# Nanobody design against a VapC family toxin

The target was a type II toxin-antitoxin system VapC family toxin from unclassified Lacihabitans.

Target sequence: MTYLIDTHALIWFFNDPLRLSEVAYNLIENRNTPCSISKTSLFEIAIKSNIGKLNFNLSIEKIENTLIILGINVLQLESKYLDYLIKLPQFSDHKDPFDRLIISTAAVDNLKIITKDEKFNLYQNIVETVW

Starting nanobody, numbered sequentially along the chain: QVQLQESGGGLVQAGGSLRLSCAASGYTYVPNIMGWYRQAPGKEREFVAAIRVYGSTDYADSVKGRFTISRDNAKNTVYLQMNSLKPEDTAVYYCAAFSIALGGSIYWGQGTQVTVSS

Predicted starting complex, target first:
Amino acid sequence: MTYLIDTHALIWFFNDPLRLSEVAYNLIENRNTPCSISKTSLFEIAIKSNIGKLNFNLSIEKIENTLIILGINVLQLESKYLDYLIKLPQFSDHKDPFDRLIISTAAVDNLKIITKDEKFNLYQNIVETVW
Amino acid sequence: QVQLQESGGGLVQAGGSLRLSCAASGYTYVPNIMGWYRQAPGKEREFVAAIRVYGSTDYADSVKGRFTISRDNAKNTVYLQMNSLKPEDTAVYYCAAFSIALGGSIYWGQGTQVTVSS
Repeated sequence: MTYLIDTHALIWFFNDPLRLSEVAYNLIENRNTPCSISKTSLFEIAIKSNIGKLNFNLSIEKIENTLIILGINVLQLESKYLDYLIKLPQFSDHKDPFDRLIISTAAVDNLKIITKDEKFNLYQNIVETVW
Repeated sequence: QVQLQESGGGLVQAGGSLRLSCAASGYTYVPNIMGWYRQAPGKEREFVAAIRVYGSTDYADSVKGRFTISRDNAKNTVYLQMNSLKPEDTAVYYCAAFSIALGGSIYWGQGTQVTVSS
């Protein structure tokens, strides 16, 4: 099973690992677990840092280098993920474009999402989640 | 400015026990791995024990069954309970912390002397 780490889980893995569940932390930390992040999560981190909503001690480049060391793959933003996003069902109570692109990426690549966000349950017929 | 502060070293007779402590300070992030290494005179620094944030552990074969590592994540402190000590355990013991928040670097304490007399 291959996993996709959502943005908040990625931030917590770096800055506050005790906010992850033990299951989520052990999946991400284990080099034998096939884990990825989306470049979309790095984009979201950059925006939040710029507007002062996130205080990340590392540059985006250093985050990527650390992920390489940890054996975590960084998925690029590809047209197939955007094409799926066009068709992704819309819900009035979930509009976050970063989350929806993460869900689309997981659907296309058949990835299980590591996330605490209960709003991902709106998409339970499309993607599986773990926490 | 991560700082590791070791304590609990000293002189003990063979068969005795010591408890080492090491606190990580100067940064708010929880280290992903904390552990202990040791270096005897004229030898290379060698791994002793490590513990991950959720408590999984790893030990060198030479200490397995005699040493126990534990951690207190609220205090960013790691402990090494050393039982059934042998003269071969005589070394400077170094605390180590690995922190992803600092880019995956290992940080070292200054070391504490453990001397086991026969």

All structures and outcomes here came from computational predictions of the binding interface and were not measured.

## 1. Candidate L102Y

L102Y was predicted to destabilize the complex relative to the starting design, which remained the current lead. Leu102 in CDR3 had only grazed the target's loop residues Asn57 and Leu58, yet with tyrosine the nanobody could not be placed reliably. The larger, stiffer ring may have fitted poorly beside that loop.

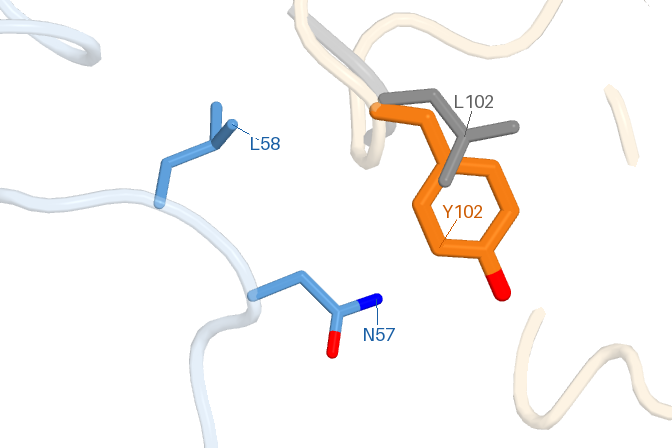
L102Y near target Asn57 and Leu58, with the old side chain gray, the new one orange and target residues blue. Throughout, dashed lines are the polar contacts of just the one model drawn; a bond that most other predictions lack is treated as absent in the text.

## 2. Candidate G103S

The predicted affinity of G103S came out far behind the current lead. Gly103 in CDR3 had lain lightly against target Leu58, Lys62 and Thr66, and serine left the binding mode uncertain. Glycine allows close approach and unusual backbone angles, either of which the loop may have needed.

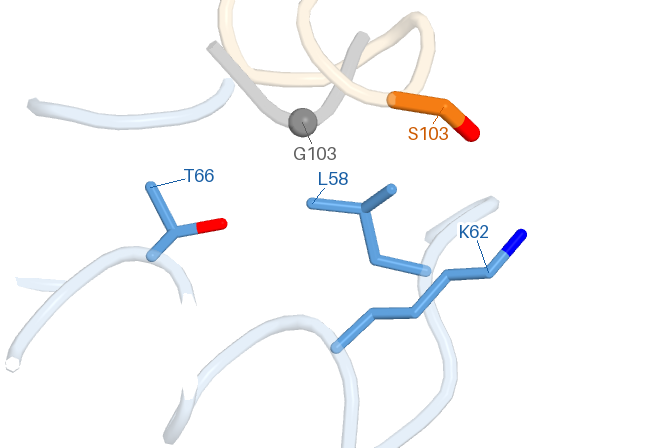
G103S with target Leu58, Lys62 and Thr66.

## 3. Candidate I33P + A101G

Next to the current lead, I33P + A101G was expected to bind much worse. Ile33 in CDR1 had brushed target Glu29, while Ala101 in CDR3 had brushed target Phe14, Asn15, Asn57 and Leu58. No dependable pose emerged. Proline restricts the backbone and glycine loosens it, but this candidate alone could not separate their effects.

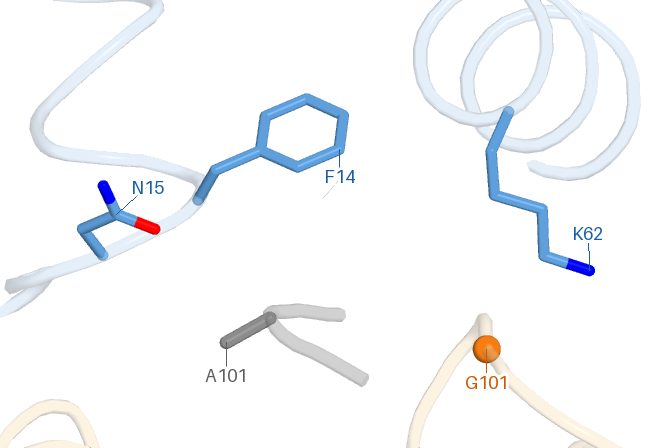
A101G, laid onto the earlier pose, with target Phe14, Asn15 and Lys62.

## 4. Candidate G104A

G104A was modelled as a better binder and became the current lead. Gly104 in CDR3 had only skimmed target Thr66, whereas alanine also reached target Ile69. Both contacts were light, but the added methyl group plausibly suited this partly hydrophobic helix surface and may have steadied the loop.

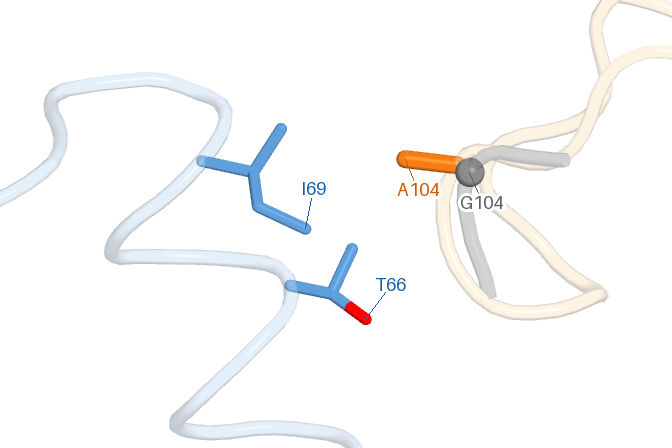
G104A with target Thr66 and Ile69.

## 5. Candidate Y54A

Y54A was predicted to destabilize the complex severely. Tyr54 in CDR2 had rested against target Leu18, Ser21, Glu22 and Tyr25 and formed a hydrogen bond to the backbone of target Leu20. Alanine removed both the ring and its hydroxyl, and the model no longer settled on a pose. A methyl group was probably too small to cover this patch.

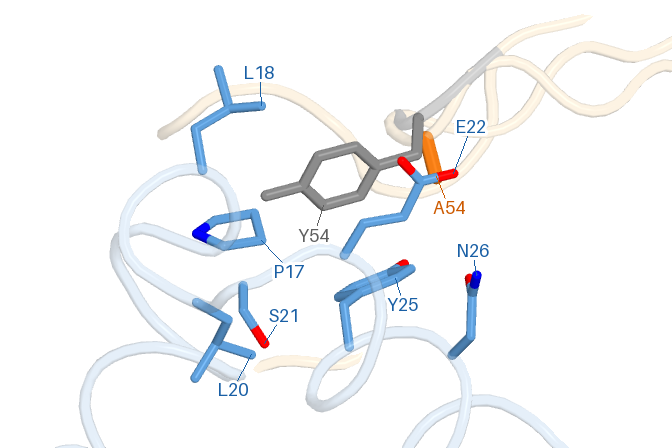
Y54A, laid onto the earlier pose, with target Leu18, Leu20, Ser21, Glu22 and Tyr25.

## 6. Candidate Y29R + N32L

In computed affinity, Y29R + N32L fell well behind the current lead. In CDR1, Tyr29 had leaned on target Asn57 and Asn32 had hydrogen-bonded to target Tyr25. The pair exchanged a ring for a flexible positive charge and an amide for a side chain unable to make that bond. The pose became unreliable, and neither mutation could be singled out.

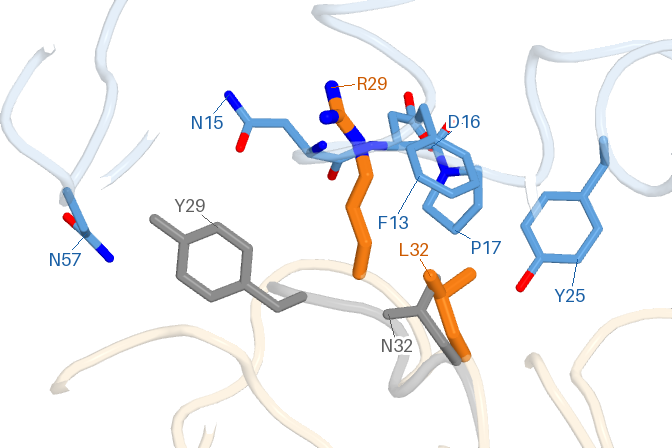
Y29R + N32L, laid onto the earlier pose, with target Asn15, Pro17, Tyr25 and Asn57.

## 7. Candidate Y54D

Y54D was expected to bind far worse than the current lead, and it gave no trustworthy pose. Aspartate lacked the ring that had spread across target Leu18, Ser21, Glu22 and Tyr25. Its negative charge may also have been unwelcome near target Glu22, although the alanine result suggested that losing the ring was enough.

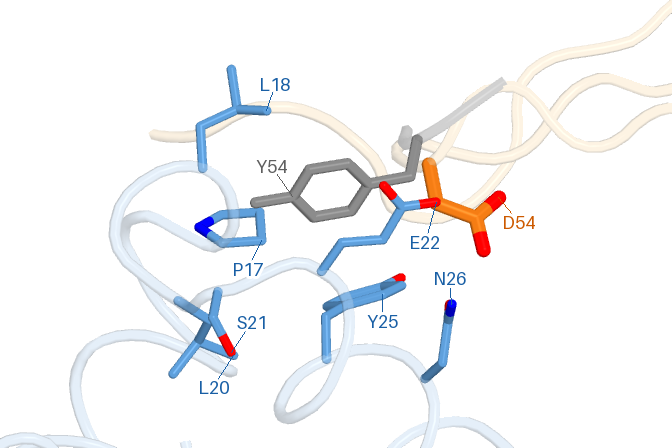
Y54D, laid onto the earlier pose, with target Leu18, Leu20, Ser21, Glu22 and Tyr25.

## 8. Candidate R52N

R52N was modelled as about as good a binder as the current lead, so it was not kept. Arg52 in CDR2 had formed a salt bridge with target Glu29. Asparagine instead hydrogen-bonded to target Asn26 and Glu29 and packed against target Tyr25 and Glu29. Elsewhere, nanobody Ala104 settled against target Ile69, while nanobody Tyr29 lost its hold on target Asn57. The gains and losses apparently balanced, suggesting that the positive charge was dispensable.

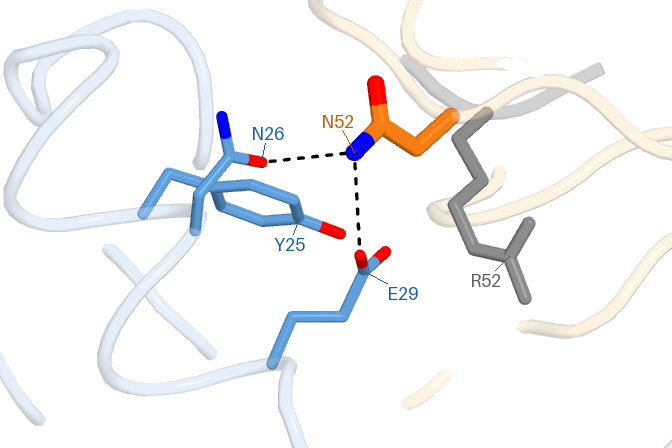
R52N with target Tyr25, Asn26 and Glu29.

## 9. Candidate A101G + A104G

A101G + A104G was predicted to destabilize the complex. Where Ala101 had made only light contacts, Gly101 formed a backbone-to-backbone hydrogen bond with target Phe14. However, Gly104 kept no steady contact with the target, and nanobody Tyr29 no longer packed against target Asn57. The two glycines may have left CDR3 too flexible.

Because A104G undid the earlier mutation, this candidate was simply the starting design plus A101G. It retained a pose, which pointed to the proline as the reason candidate 3 had none.

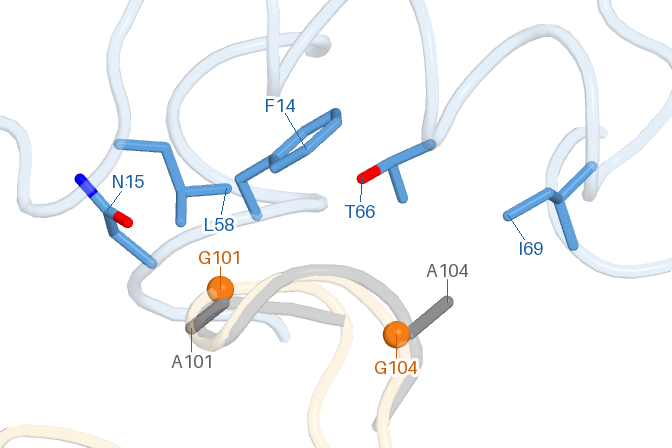
A101G + A104G with target Phe14, Asn15, Leu58, Thr66 and Ile69.

## 10. Candidate Y54F

The predicted affinity of Y54F came out ahead, and it became the current lead, carrying G104A with it. Phenylalanine kept the packing against target Leu18, Ser21, Glu22 and Tyr25 but gave up the hydrogen bond to the target's Leu20 backbone. The ring therefore appeared to be the useful part. The hydroxyl's bond may not have repaid the cost of removing it from water.

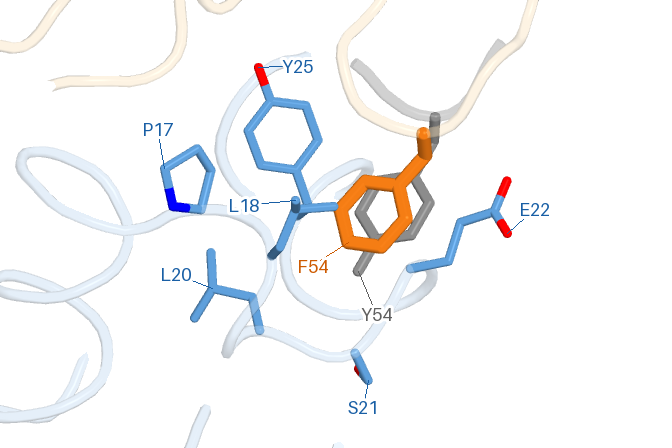
Y54F with target Leu18, Leu20, Ser21, Glu22 and Tyr25.

## 11. Candidate V53S

Compared with the current lead, V53S was expected to bind much worse. Val53 in CDR2 had nestled against target Pro17, Leu18 and Tyr25, and with serine no clear binding mode remained. A small polar side chain was probably a poor match for this largely nonpolar cluster.

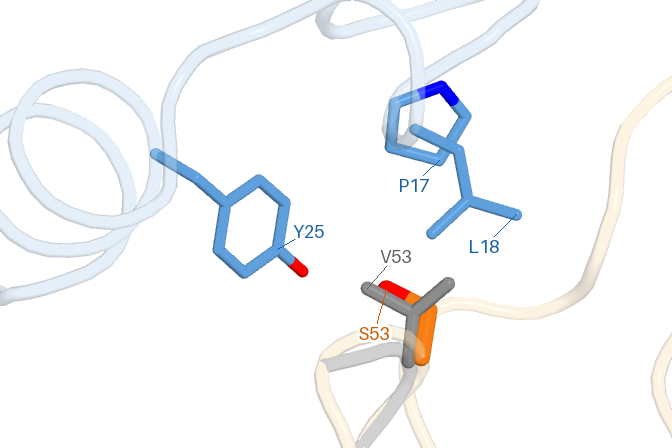
V53S, laid onto the earlier pose, with target Pro17, Leu18 and Tyr25.

## 12. Candidate I100L

I100L was modelled as a worse binder than the current lead. Leucine at this CDR3 position met the same target residues as isoleucine, namely Phe13, Phe14 and Leu70, and nanobody Ala101 even gained a backbone hydrogen bond with target Phe14. The contacts did not explain the decline. Possibly the site favored a side chain that branches next to the backbone, as isoleucine does.

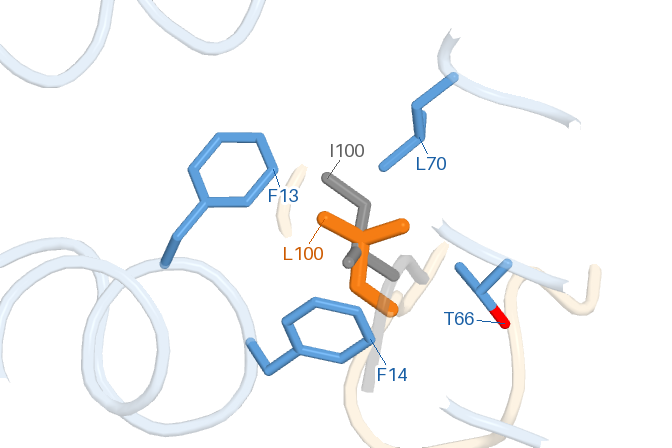
I100L with target Phe13, Phe14, Thr66 and Leu70.

## 13. Candidate N32V + A104S

N32V + A104S was predicted to destabilize the complex greatly and yielded no reliable pose. Valine could not reproduce the hydrogen bond from Asn32 to target Tyr25. Serine added a hydroxyl where Ala104 had lightly touched target Thr66, Ile69 and Leu70. Either could have been responsible, though the result echoed candidate 6, which had also made position 32 hydrophobic.

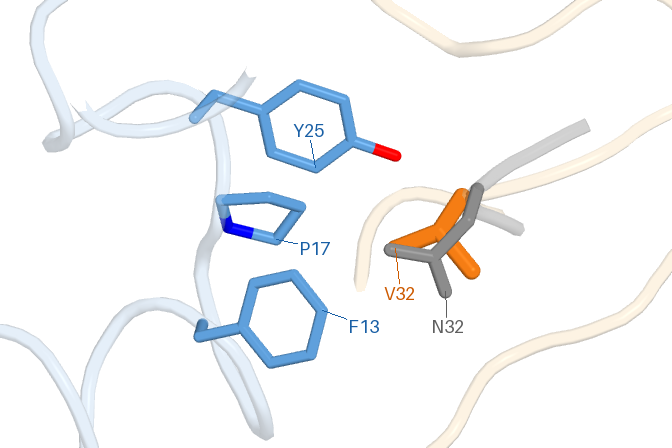
N32V with target Phe13, Pro17 and Tyr25.

## 14. Candidate F54L

The computed affinity of F54L came out far behind the current lead. Phe54 had covered target Leu18, Ser21, Glu22 and Tyr25, and leucine left the nanobody's placement in doubt. Together with the other mutations at this position, this suggested that the patch needed a broad, flat aromatic face and that hydrophobicity alone was insufficient.

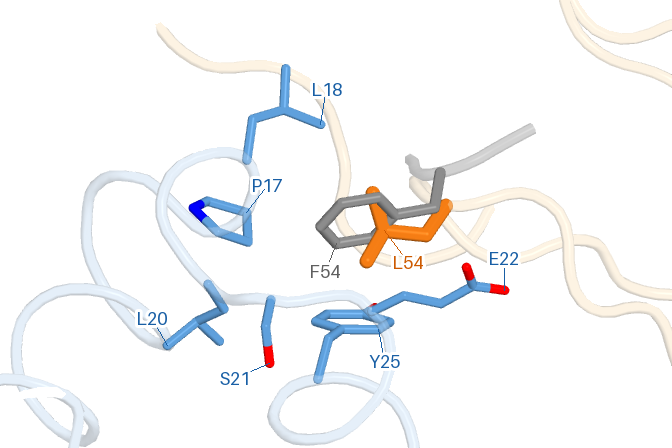
F54L with target Leu18, Ser21, Glu22 and Tyr25.

## 15. Candidate R52N + I100V

R52N + I100V was expected to bind better and took over as the current lead. Asn52 again replaced the salt bridge with hydrogen bonds to target Asn26 and Glu29 and packing against target Tyr25 and Glu29. Val100 kept isoleucine's contacts with target Phe13, Phe14 and Leu70. In addition, nanobody Phe98 now packed against target Leu70, and nanobody Ala104 against target Ile69.

Valine keeps the early branch with one less carbon, which may have let CDR3 sit closer. However, I100V was never tried alone, and the neutral result for R52N predated Y54F, so the gain could only be assigned to the pair.

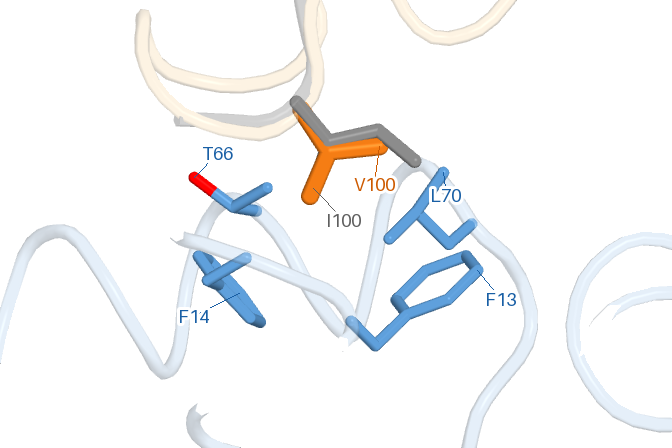
I100V with target Phe13, Phe14, Thr66 and Leu70.

## 16. Candidate Y29S + V100F

Y29S + V100F was modelled as a worse binder than the current lead and was not kept. Tyr29 had packed against target Asn15, whereas serine only grazed target Phe14 and Asn15. Phe100 kept valine's three partners and added target Thr66. Nanobody Val30 gained contact with target Pro17 and Leu18, but nanobody Phe98 lost its packing on target Leu70. Either the missing ring at 29 or crowding at 100 could have outweighed the new contacts.

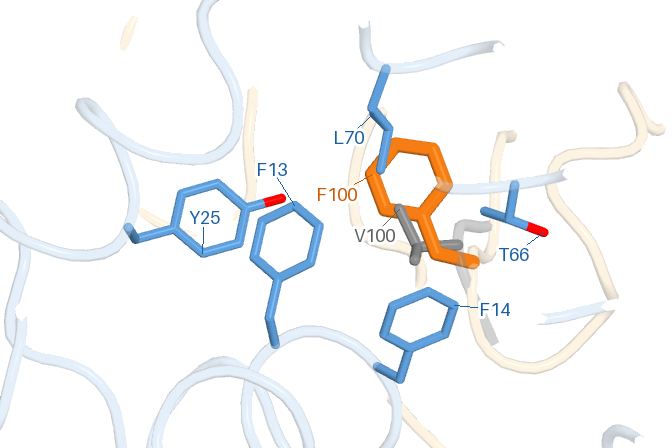
V100F with target Phe13, Phe14, Tyr25, Thr66 and Leu70.

## Final design

The best design overall was candidate 15, carrying R52N + Y54F + I100V + A104 from G104A. It was predicted to bind far better than the starting nanobody, with a confidently modelled interface.

Final sequence: QVQLQESGGGLVQAGGSLRLSCAASGYTYVPNIMGWYRQAPGKEREFVAAINVFGSTDYADSVKGRFTISRDNAKNTVYLQMNSLKPEDTAVYYCAAFSVALGASIYWGQGTQVTVSS

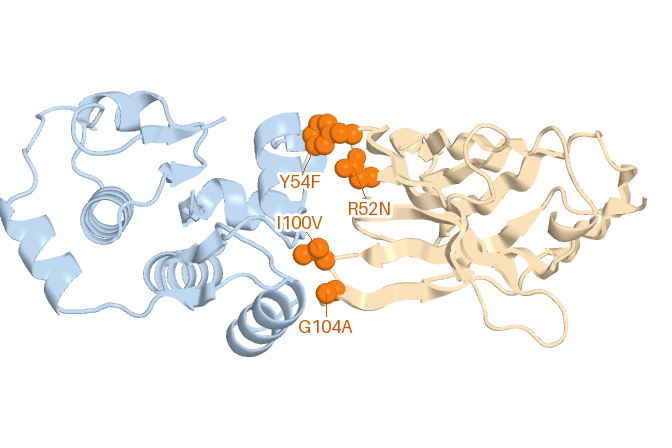
The whole final complex, with the target pale blue, the nanobody pale orange and side chains that differ from the start as orange spheres.

## What the target wanted from a binder

Against the target surface from Pro17 to Glu29, the predictions favored an aromatic ring at nanobody position 54, preferably phenylalanine, with hydrophobic Val53 beside it. Position 52 accepted arginine or asparagine as a partner for target Glu29. Asn32 kept its hydrogen bond to target Tyr25, and Ile33 and framework Asn73 added packing against target Glu29 and Leu18, respectively.

Against target Phe13, Phe14, Ile69 and Leu70, the predictions favored compact nonpolar side chains in CDR3: valine or isoleucine at 100 and alanine at 104, supported by Phe98. Nearby, Tyr29 of CDR1 rested on target Asn15.

The predictions argued against nonaromatic residues at 54, serine at 53 or 103, tyrosine at 102, leucine at 100 and proline at 33. Replacing Tyr29 or Asn32 also looked risky, although those mutations were only tried in pairs. Overall, well-fitted packing appeared to matter more than extra hydrogen bonds or charge.